Mutating a minibinder against a pyrroline-5-carboxylate reductase domain protein

The target was a Bacillales protein containing a pyrroline-5-carboxylate reductase catalytic N-terminal domain. Its binding site was broad and mostly helical, with aromatic and aliphatic surfaces among loops and charged residues. All structures and binding outcomes here came from computation, and none was measured.

Target sequence: MKISILGTGHIGGSLARTFSRKGHTVTIANSSNSKALHELATETGATPATVQNIAQGADVIILSIPTKGILDLPSEFINSIAPETIVIDTTNYYPLHRDGAIDGIENGLLESRWVEQQIKHPVIKTFSATNWYNFTAEIQSELPSRLALPVSGDDPAAKALVSQLVTEAGFDPVDAGGLDESWRQQPGSPAYCTDLGVEDLRKALSQATNVRKPESSGVRSSQEELATAREMQTTFFQTFTKAIEVLMESNQWSEAAATKRLVAQFMTGQSPEAVFGFIFEHKRLS

Starting binder, 83 residues: MSKKKKEALEASIFKLGFLVFTLKKLKKIGIDDKELYKELRDKLDEAYEDALQLAFSPNSFNPKVKFFVDKFIKVYKDFVKDE

This is the structural model for those sequences.
């Protein structure tokens, strides 16, 4: 199929890799036309596009942007969505910490019903109720069984096709009803980001209540926990500074060069213990 | 949750704090590299999105990990305010 993915963060990027590997024709876009977008296109063979033209000719459009980003979609994009195109909504609404209050949702509209209103097109809600790392083959291979994802939407044929895409992405699809039931998978629900198989996911969906839970107002920590966190952070930053000094002295690097190279080492995903331990022992980066 | 998954989550959480520290340090030492700043700034936003998912995950990880996630949400918001 021709699959267009708007948004290339962890989820959209993982889906671009997976669906390209499965033989779909994938088109990708983000609002910034970033270097990362073009690197992903080169990596996967996906076609980079603009937001304005990414819907053209698509069988499936995957929305993988922050909910607030829906407000910024150009009319050209919205008007180019064919009636038969299936739109997958992967968004999650975080009013306090990211999106700001959106009046329609705050006044009782479900997150995906609000998305439908903005884009003037039906959506299927899925891929939104699991943590980003579960989309990778590495994490999936560690699991004793496949994780499940809920699929909510109003068109049975569209839901069946989307359920097949959920299967291709490494998850077991669970029919979670019409889109008016999509509150069962919204942030704060028992199903949201809980690493469940099919039967446990069905239980979690059944246990949900149609009450949007408040987003966390911030850190809820004892004074002891706060003091411990500050101590760990201070120790890390002091160690980071010492590691920079060692790298500068032993390799004749400027502070800027040592900092940039140390940052790059951490961006590979190695633990702080491994990175610092190597530097202090060997006086260089590994 | 597997030991490997827990370690990946802890690394992601430390990434957020690390990126805030690094962006502040680059500014303090006067590095005017807009391309590097943008690259790190984009990675900071990605780490923040990861932290939001973890903060709203009911009982998906131990209390220590949840505590660090909540702490680093505040660190990010304070950074954005000061930017």

The binder had three helices. Helix 1 ran from target Y133 and E142 across F236 and F240 to E255. Helix 2 passed target V263, H10, W132 and H97, and helix 3 lay against target A229 and M232.

Trial 1 combined K25R and Y48H, which, per the model, probably enhanced recognition of the target. On helix 1, arginine kept the lysine's salt bridge to target E255 and also reached F240. On helix 2, histidine rested against target R98, whereas tyrosine had contacted H97 and hydrogen bonded to its backbone. Neither mutation was tested alone, and both entered the current lead.

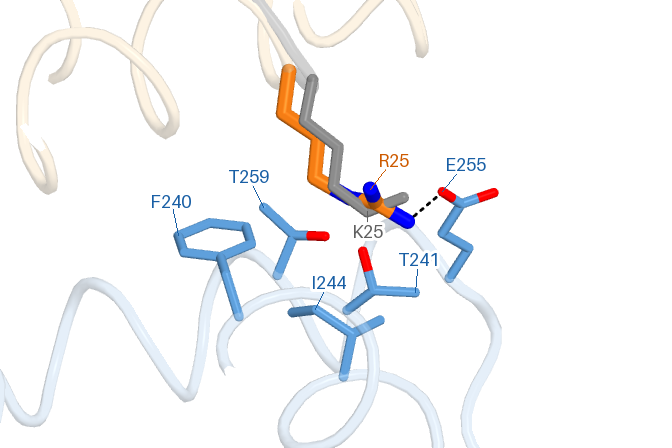
K25R with the old side chain in gray, the new one in orange, and target F240, T241, I244, E255 and T259 in blue. Only one of the repeated predictions is pictured each time, with dashes for its possible hydrogen bonds; the text goes by what most predictions agree on, which may be fewer bonds.

Trial 2 made K71F on helix 3, and predicted affinity improved. The side chain's contact moved from target A229 to Q233, and elsewhere binder D33 regained a salt bridge to target K260. A ring may have suited this helical surface better than a flexible, charged chain. The mutation was kept.

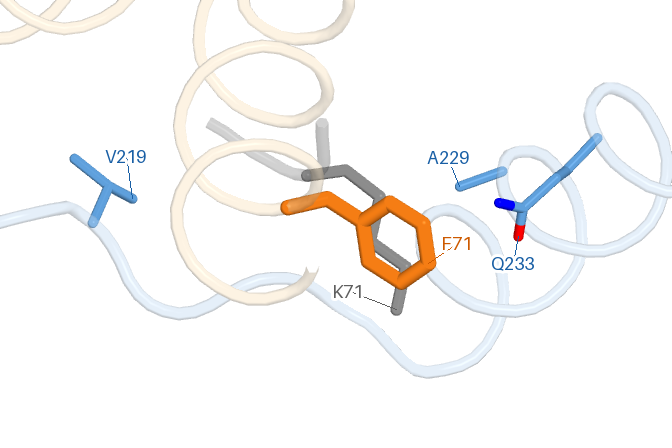
K71F beside target V219, A229 and Q233.

Trial 3 tried K4R, K5F, I29L and I31V, and the modeled complex suggested looser binding than the current lead. Binder R4 retained the salt bridge to target E142, but F5 lost the one to D195 and only grazed N131 and Y133. At the other end of helix 1, L29 added target A256, while the smaller V31 drew back from A256 and K260. Either loss could have mattered, and the set was dropped.

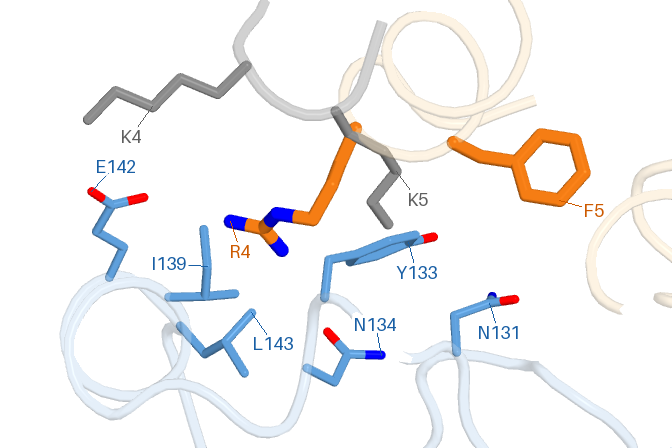
K4R and K5F near target Y133, I139 and E142, with the old binder laid onto the new pose.

Trial 4 paired K5F with E49D, which lowered affinity in silico and was discarded. On helix 2, D49 preserved the salt bridge to target R98. F5 again gave up the lysine's pairing with target D195 and its packing against Y133 and I139, making it the likelier cause.

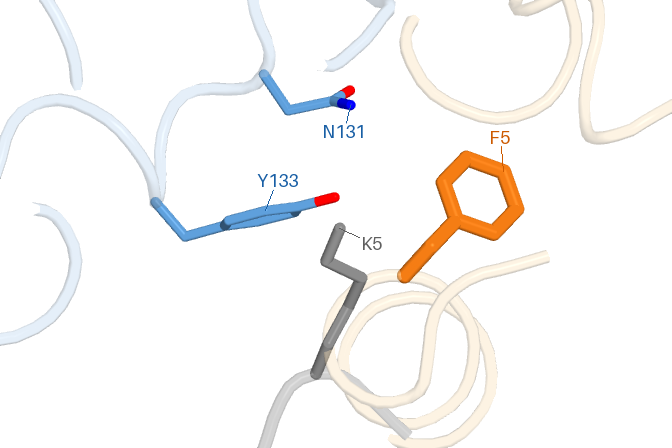
K5F near target N131 and Y133, with the old binder laid onto the new pose.

Trial 5 tested E49D with S57N, and per the model this probably impaired recognition. The bridge to target R98 survived. In the loop after helix 2, however, serine had hydrogen bonded to the backbone of target C193, and asparagine made only glancing contact, perhaps being too long for that geometry. Neither mutation was kept.

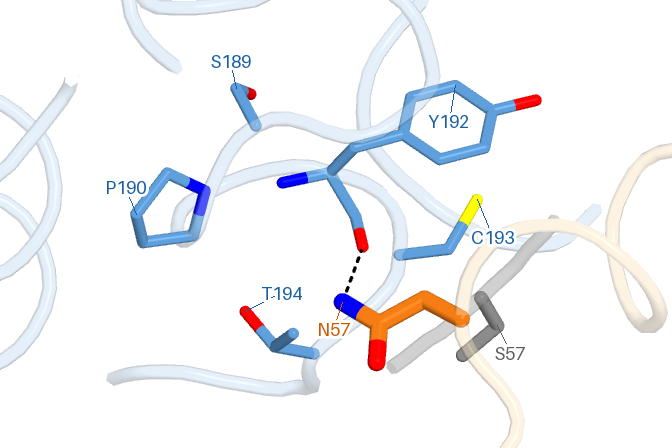
S57N beside target Y192, C193 and T194.

Trial 6 introduced L52R and F56L on helix 2, and predicted affinity was severely compromised. Both original residues had sat against target Y94 and H97, with F56 also reaching Y192 and E215. The variant could not be placed reliably and was dropped. Adding charge and removing a ring plausibly disrupted this aromatic cluster.

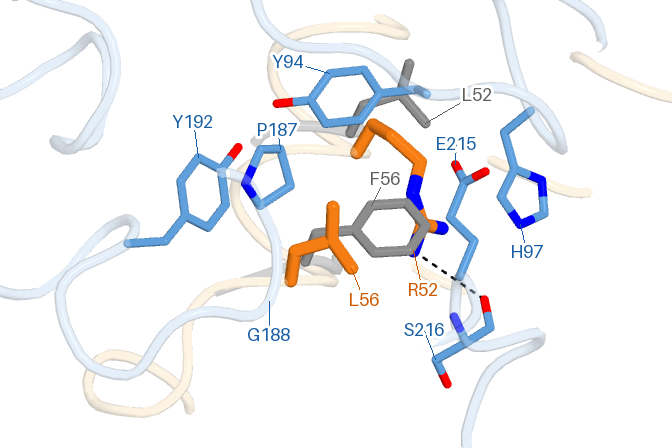
F56L and L52R with target Y94, H97, Y192 and E215.

Trial 7 combined K4R, Q53N, L54S and S57N, and modeling suggested far looser binding. In the current lead, Q53 and S57 hydrogen bonded to the backbones of target W132 and C193, respectively, while L54 leaned on W132 and K4 paired with E142. No dependable pose emerged, so damage to these closely spaced contacts was only an inference. The set was rejected.

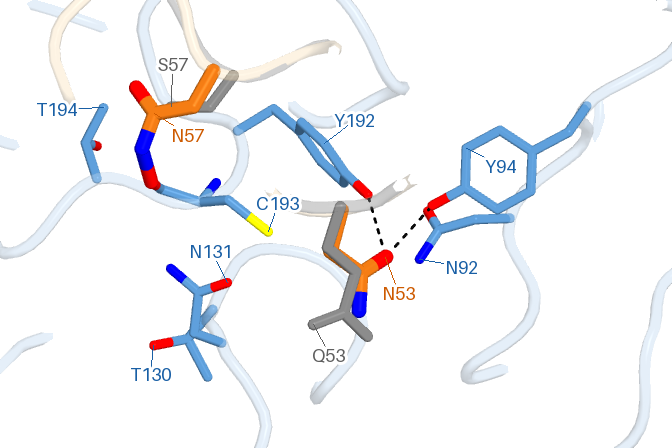
Q53N and S57N with target T130, N131, Y192 and C193.

Trial 8 made K43L and H48L on helix 2, which lowered affinity in silico. The leucines kept the same target partners, M267 and R98, so local contacts did not explain the result, although binder D33 lost its bridge to target K260. The current lead stayed.

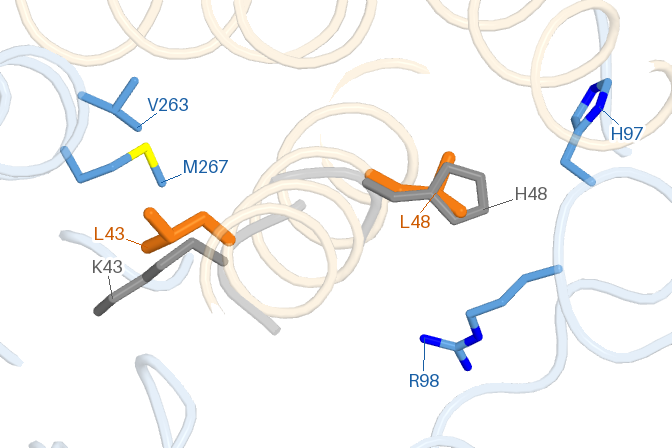
H48L and K43L near target H97, R98, V263 and M267.

Trial 9 tested I29L alone, which, per the model, probably left recognition intact. Both isomers lay against target E255, suggesting that this swap was not the main problem in trial 3. I29 was retained.

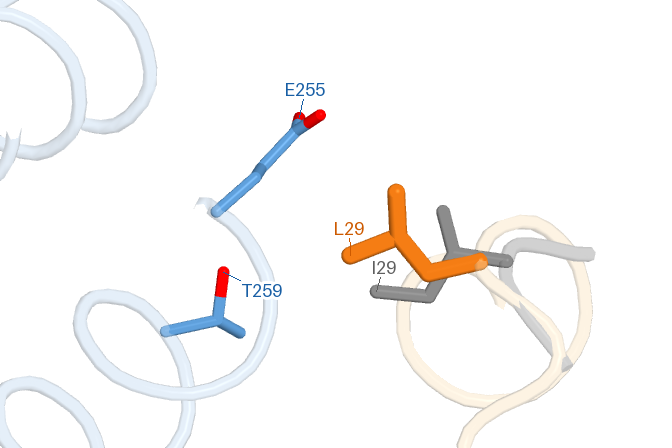
I29L beside target E255 and T259.

Trial 10 brought F14D, G17M, T22A and D70T, and predicted affinity improved. On helix 1, glycine had scarcely reached the target, whereas methionine lay against Q233 and F236. Position 14 moved from target M232 to F236 and P272, position 22 moved from V263 to F240, and binder F18 gained target L262 and P272. Position 70 on helix 3 stayed peripheral. Better filling of the hydrophobic face may have outweighed losing binder K5's bridge to target D195, though no single mutation could be credited. All four joined the current lead.

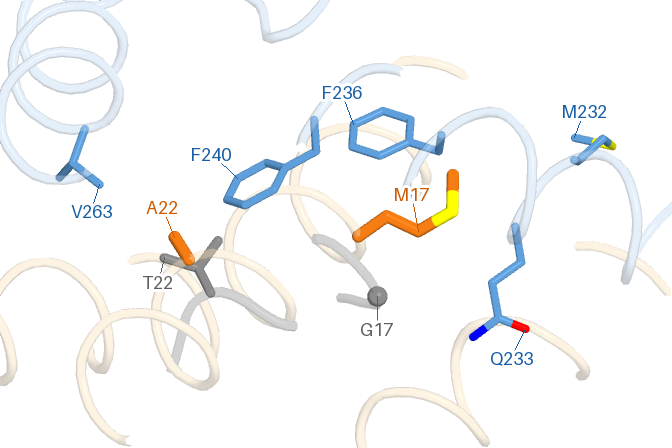
G17M and T22A with target Q233, F236, F240 and V263.

Trial 11 made F67G on helix 3, and the modeled complex suggested essentially unchanged binding. The ring had covered target V219, S221, E225, L226 and A229, while glycine merely brushed S221 and E225. That extensive contact apparently contributed little net benefit. F67 stayed.

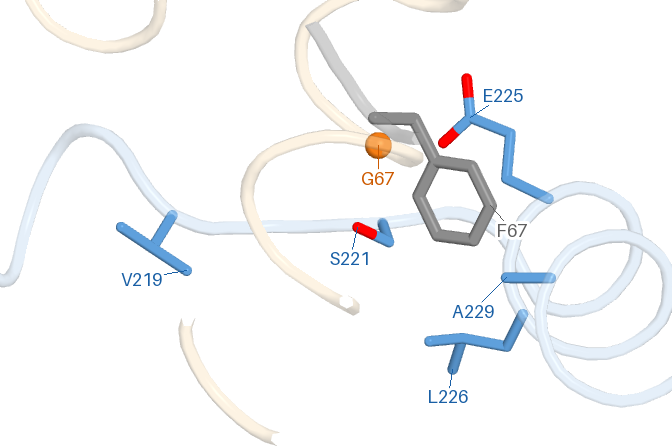
F67G beside target V219, S221, E225, L226 and A229.

Trial 12 combined F18I, L36A, L52F and K77R, which sharply lowered affinity in silico. I18 kept target F236, F240 and F266 and added V263, but lost L262, P272 and F276. A36 no longer reached target V263. F52 kept its neighbors and added target E215, and position 77 remained marginal. The two smaller hydrophobic side chains were plausible culprits, and nothing was carried forward.

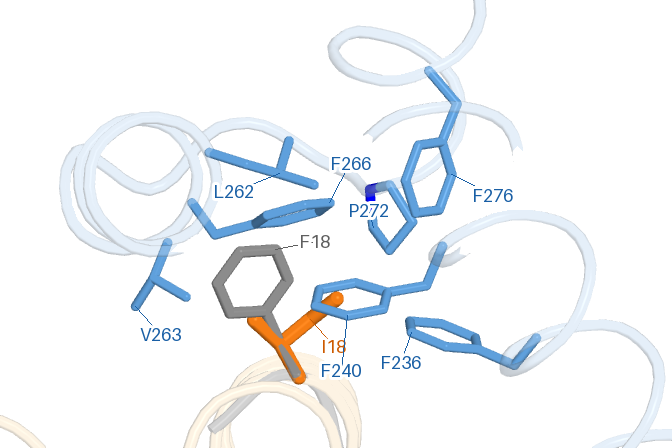
F18I among target F236, F240, L262, F266, P272 and F276.

Trial 13 tried A8V, L19R, E46L and V75R, and predicted affinity was heavily compromised. Position 8 shifted from target W132 and Y133 to I139, and R19 largely lost leucine's contact with F266. L46 stayed on target H10 and added G9, while R75 found no lasting partner. Extra bulk near the aromatics or charge beside the hydrophobic face could have been responsible. The set was dropped.

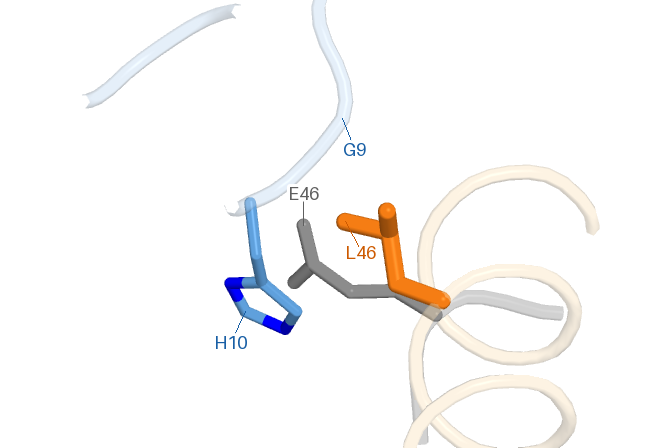
E46L beside target G9 and H10.

Trial 14 isolated E49D, which, per the model, probably left recognition intact. The shorter acid still paired with target R98. This pointed toward K5F and S57N as the liabilities in trials 4 and 5, although those used an earlier lead. E49 was retained.

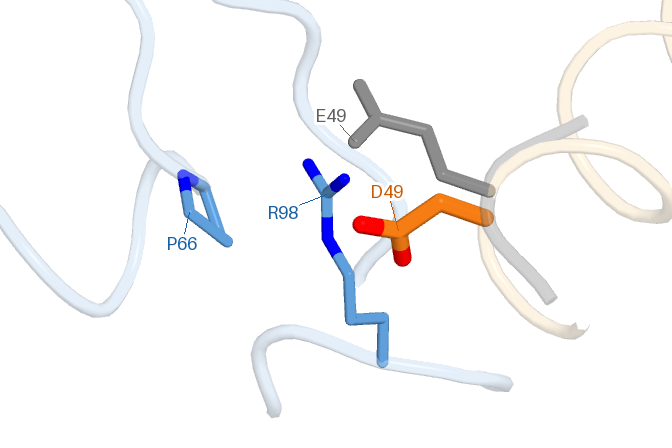
E49D with target P66 and R98.

Trial 15 made L19W on helix 1, and predicted affinity was compromised. Tryptophan kept target F266 and added M267, but neighboring binder F18 lost target P272 and F276. The large ring may have nudged F18 out of its seat, and L19 stayed.

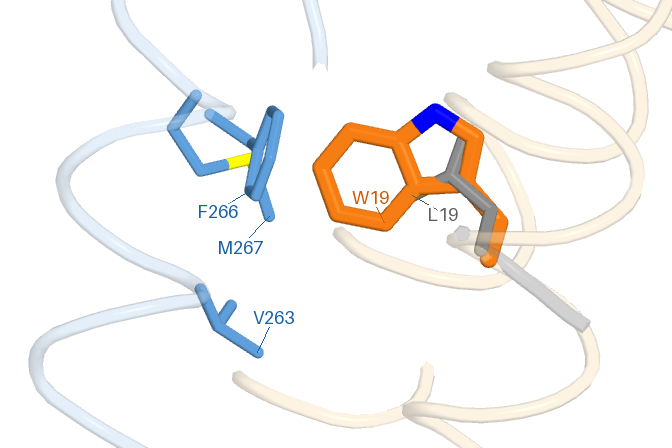
L19W beside target V263, F266 and M267.

Trial 16 combined A22N, E46N, H48Q and Y76S, and the modeled complex suggested much looser binding. N22 put an amide against hydrophobic target F240 and V263, and N46 slipped from target H10 to G9. Q48 lost histidine's packing with target H97 and R98 and its hydrogen bond to the H97 backbone, while S76 lost an already faint contact. Several of these changes may have added up, and none was kept.

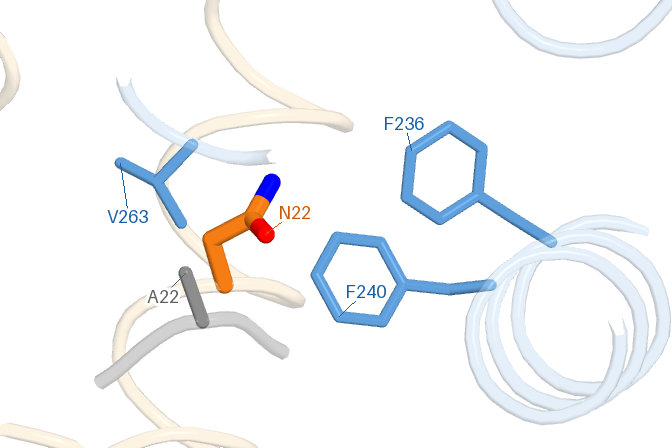
A22N near target F236, F240 and V263.

The best design overall came from trial 10 and carried F14D, G17M, T22A, K25R, Y48H, D70T and K71F. It was predicted to bind far better than the starting binder, with a confidently modeled interface.

Final binder: MSKKKKEALEASIDKLMFLVFALKRLKKIGIDDKELYKELRDKLDEAHEDALQLAFSPNSFNPKVKFFVTFFIKVYKDFVKDE

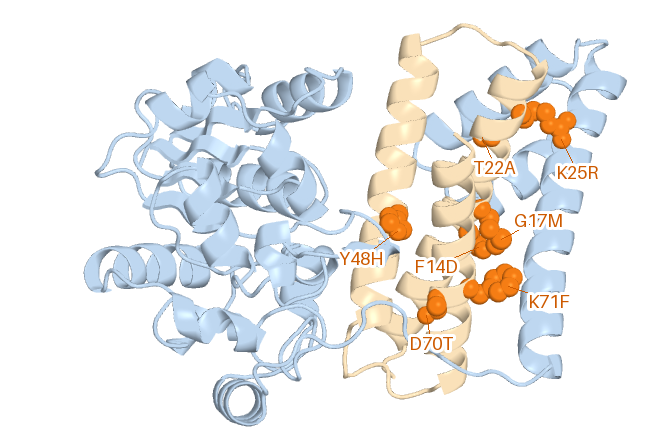
The whole final complex, with the target in pale blue, the binder in pale orange and side chains that differ from the start as orange spheres.

The predictions favored a closely fitted hydrophobic helix against target F236, F240 and F266, with aromatic binder F18 and F21, flexible M17, medium-sized L19 and small A22, edged by R25 pairing with target E255. Along helix 2 and its following loop, they favored H48, L52 and F56 around target Y94 and H97, L54 on W132, and Q53 and S57 as hydrogen bond partners for the target backbone. Many of these preferences were inferred from contacts and grouped mutations. Single mutations supported phenylalanine over lysine at binder position 71 and showed tolerance for leucine at 29, aspartate at 49 and glycine at 67. The predictions argued against tryptophan at binder position 19 and, less directly, against charge at 19 or 52, phenylalanine at 5, asparagine at 22 or 57, and smaller side chains at 18, 36, 53, 54 or 56.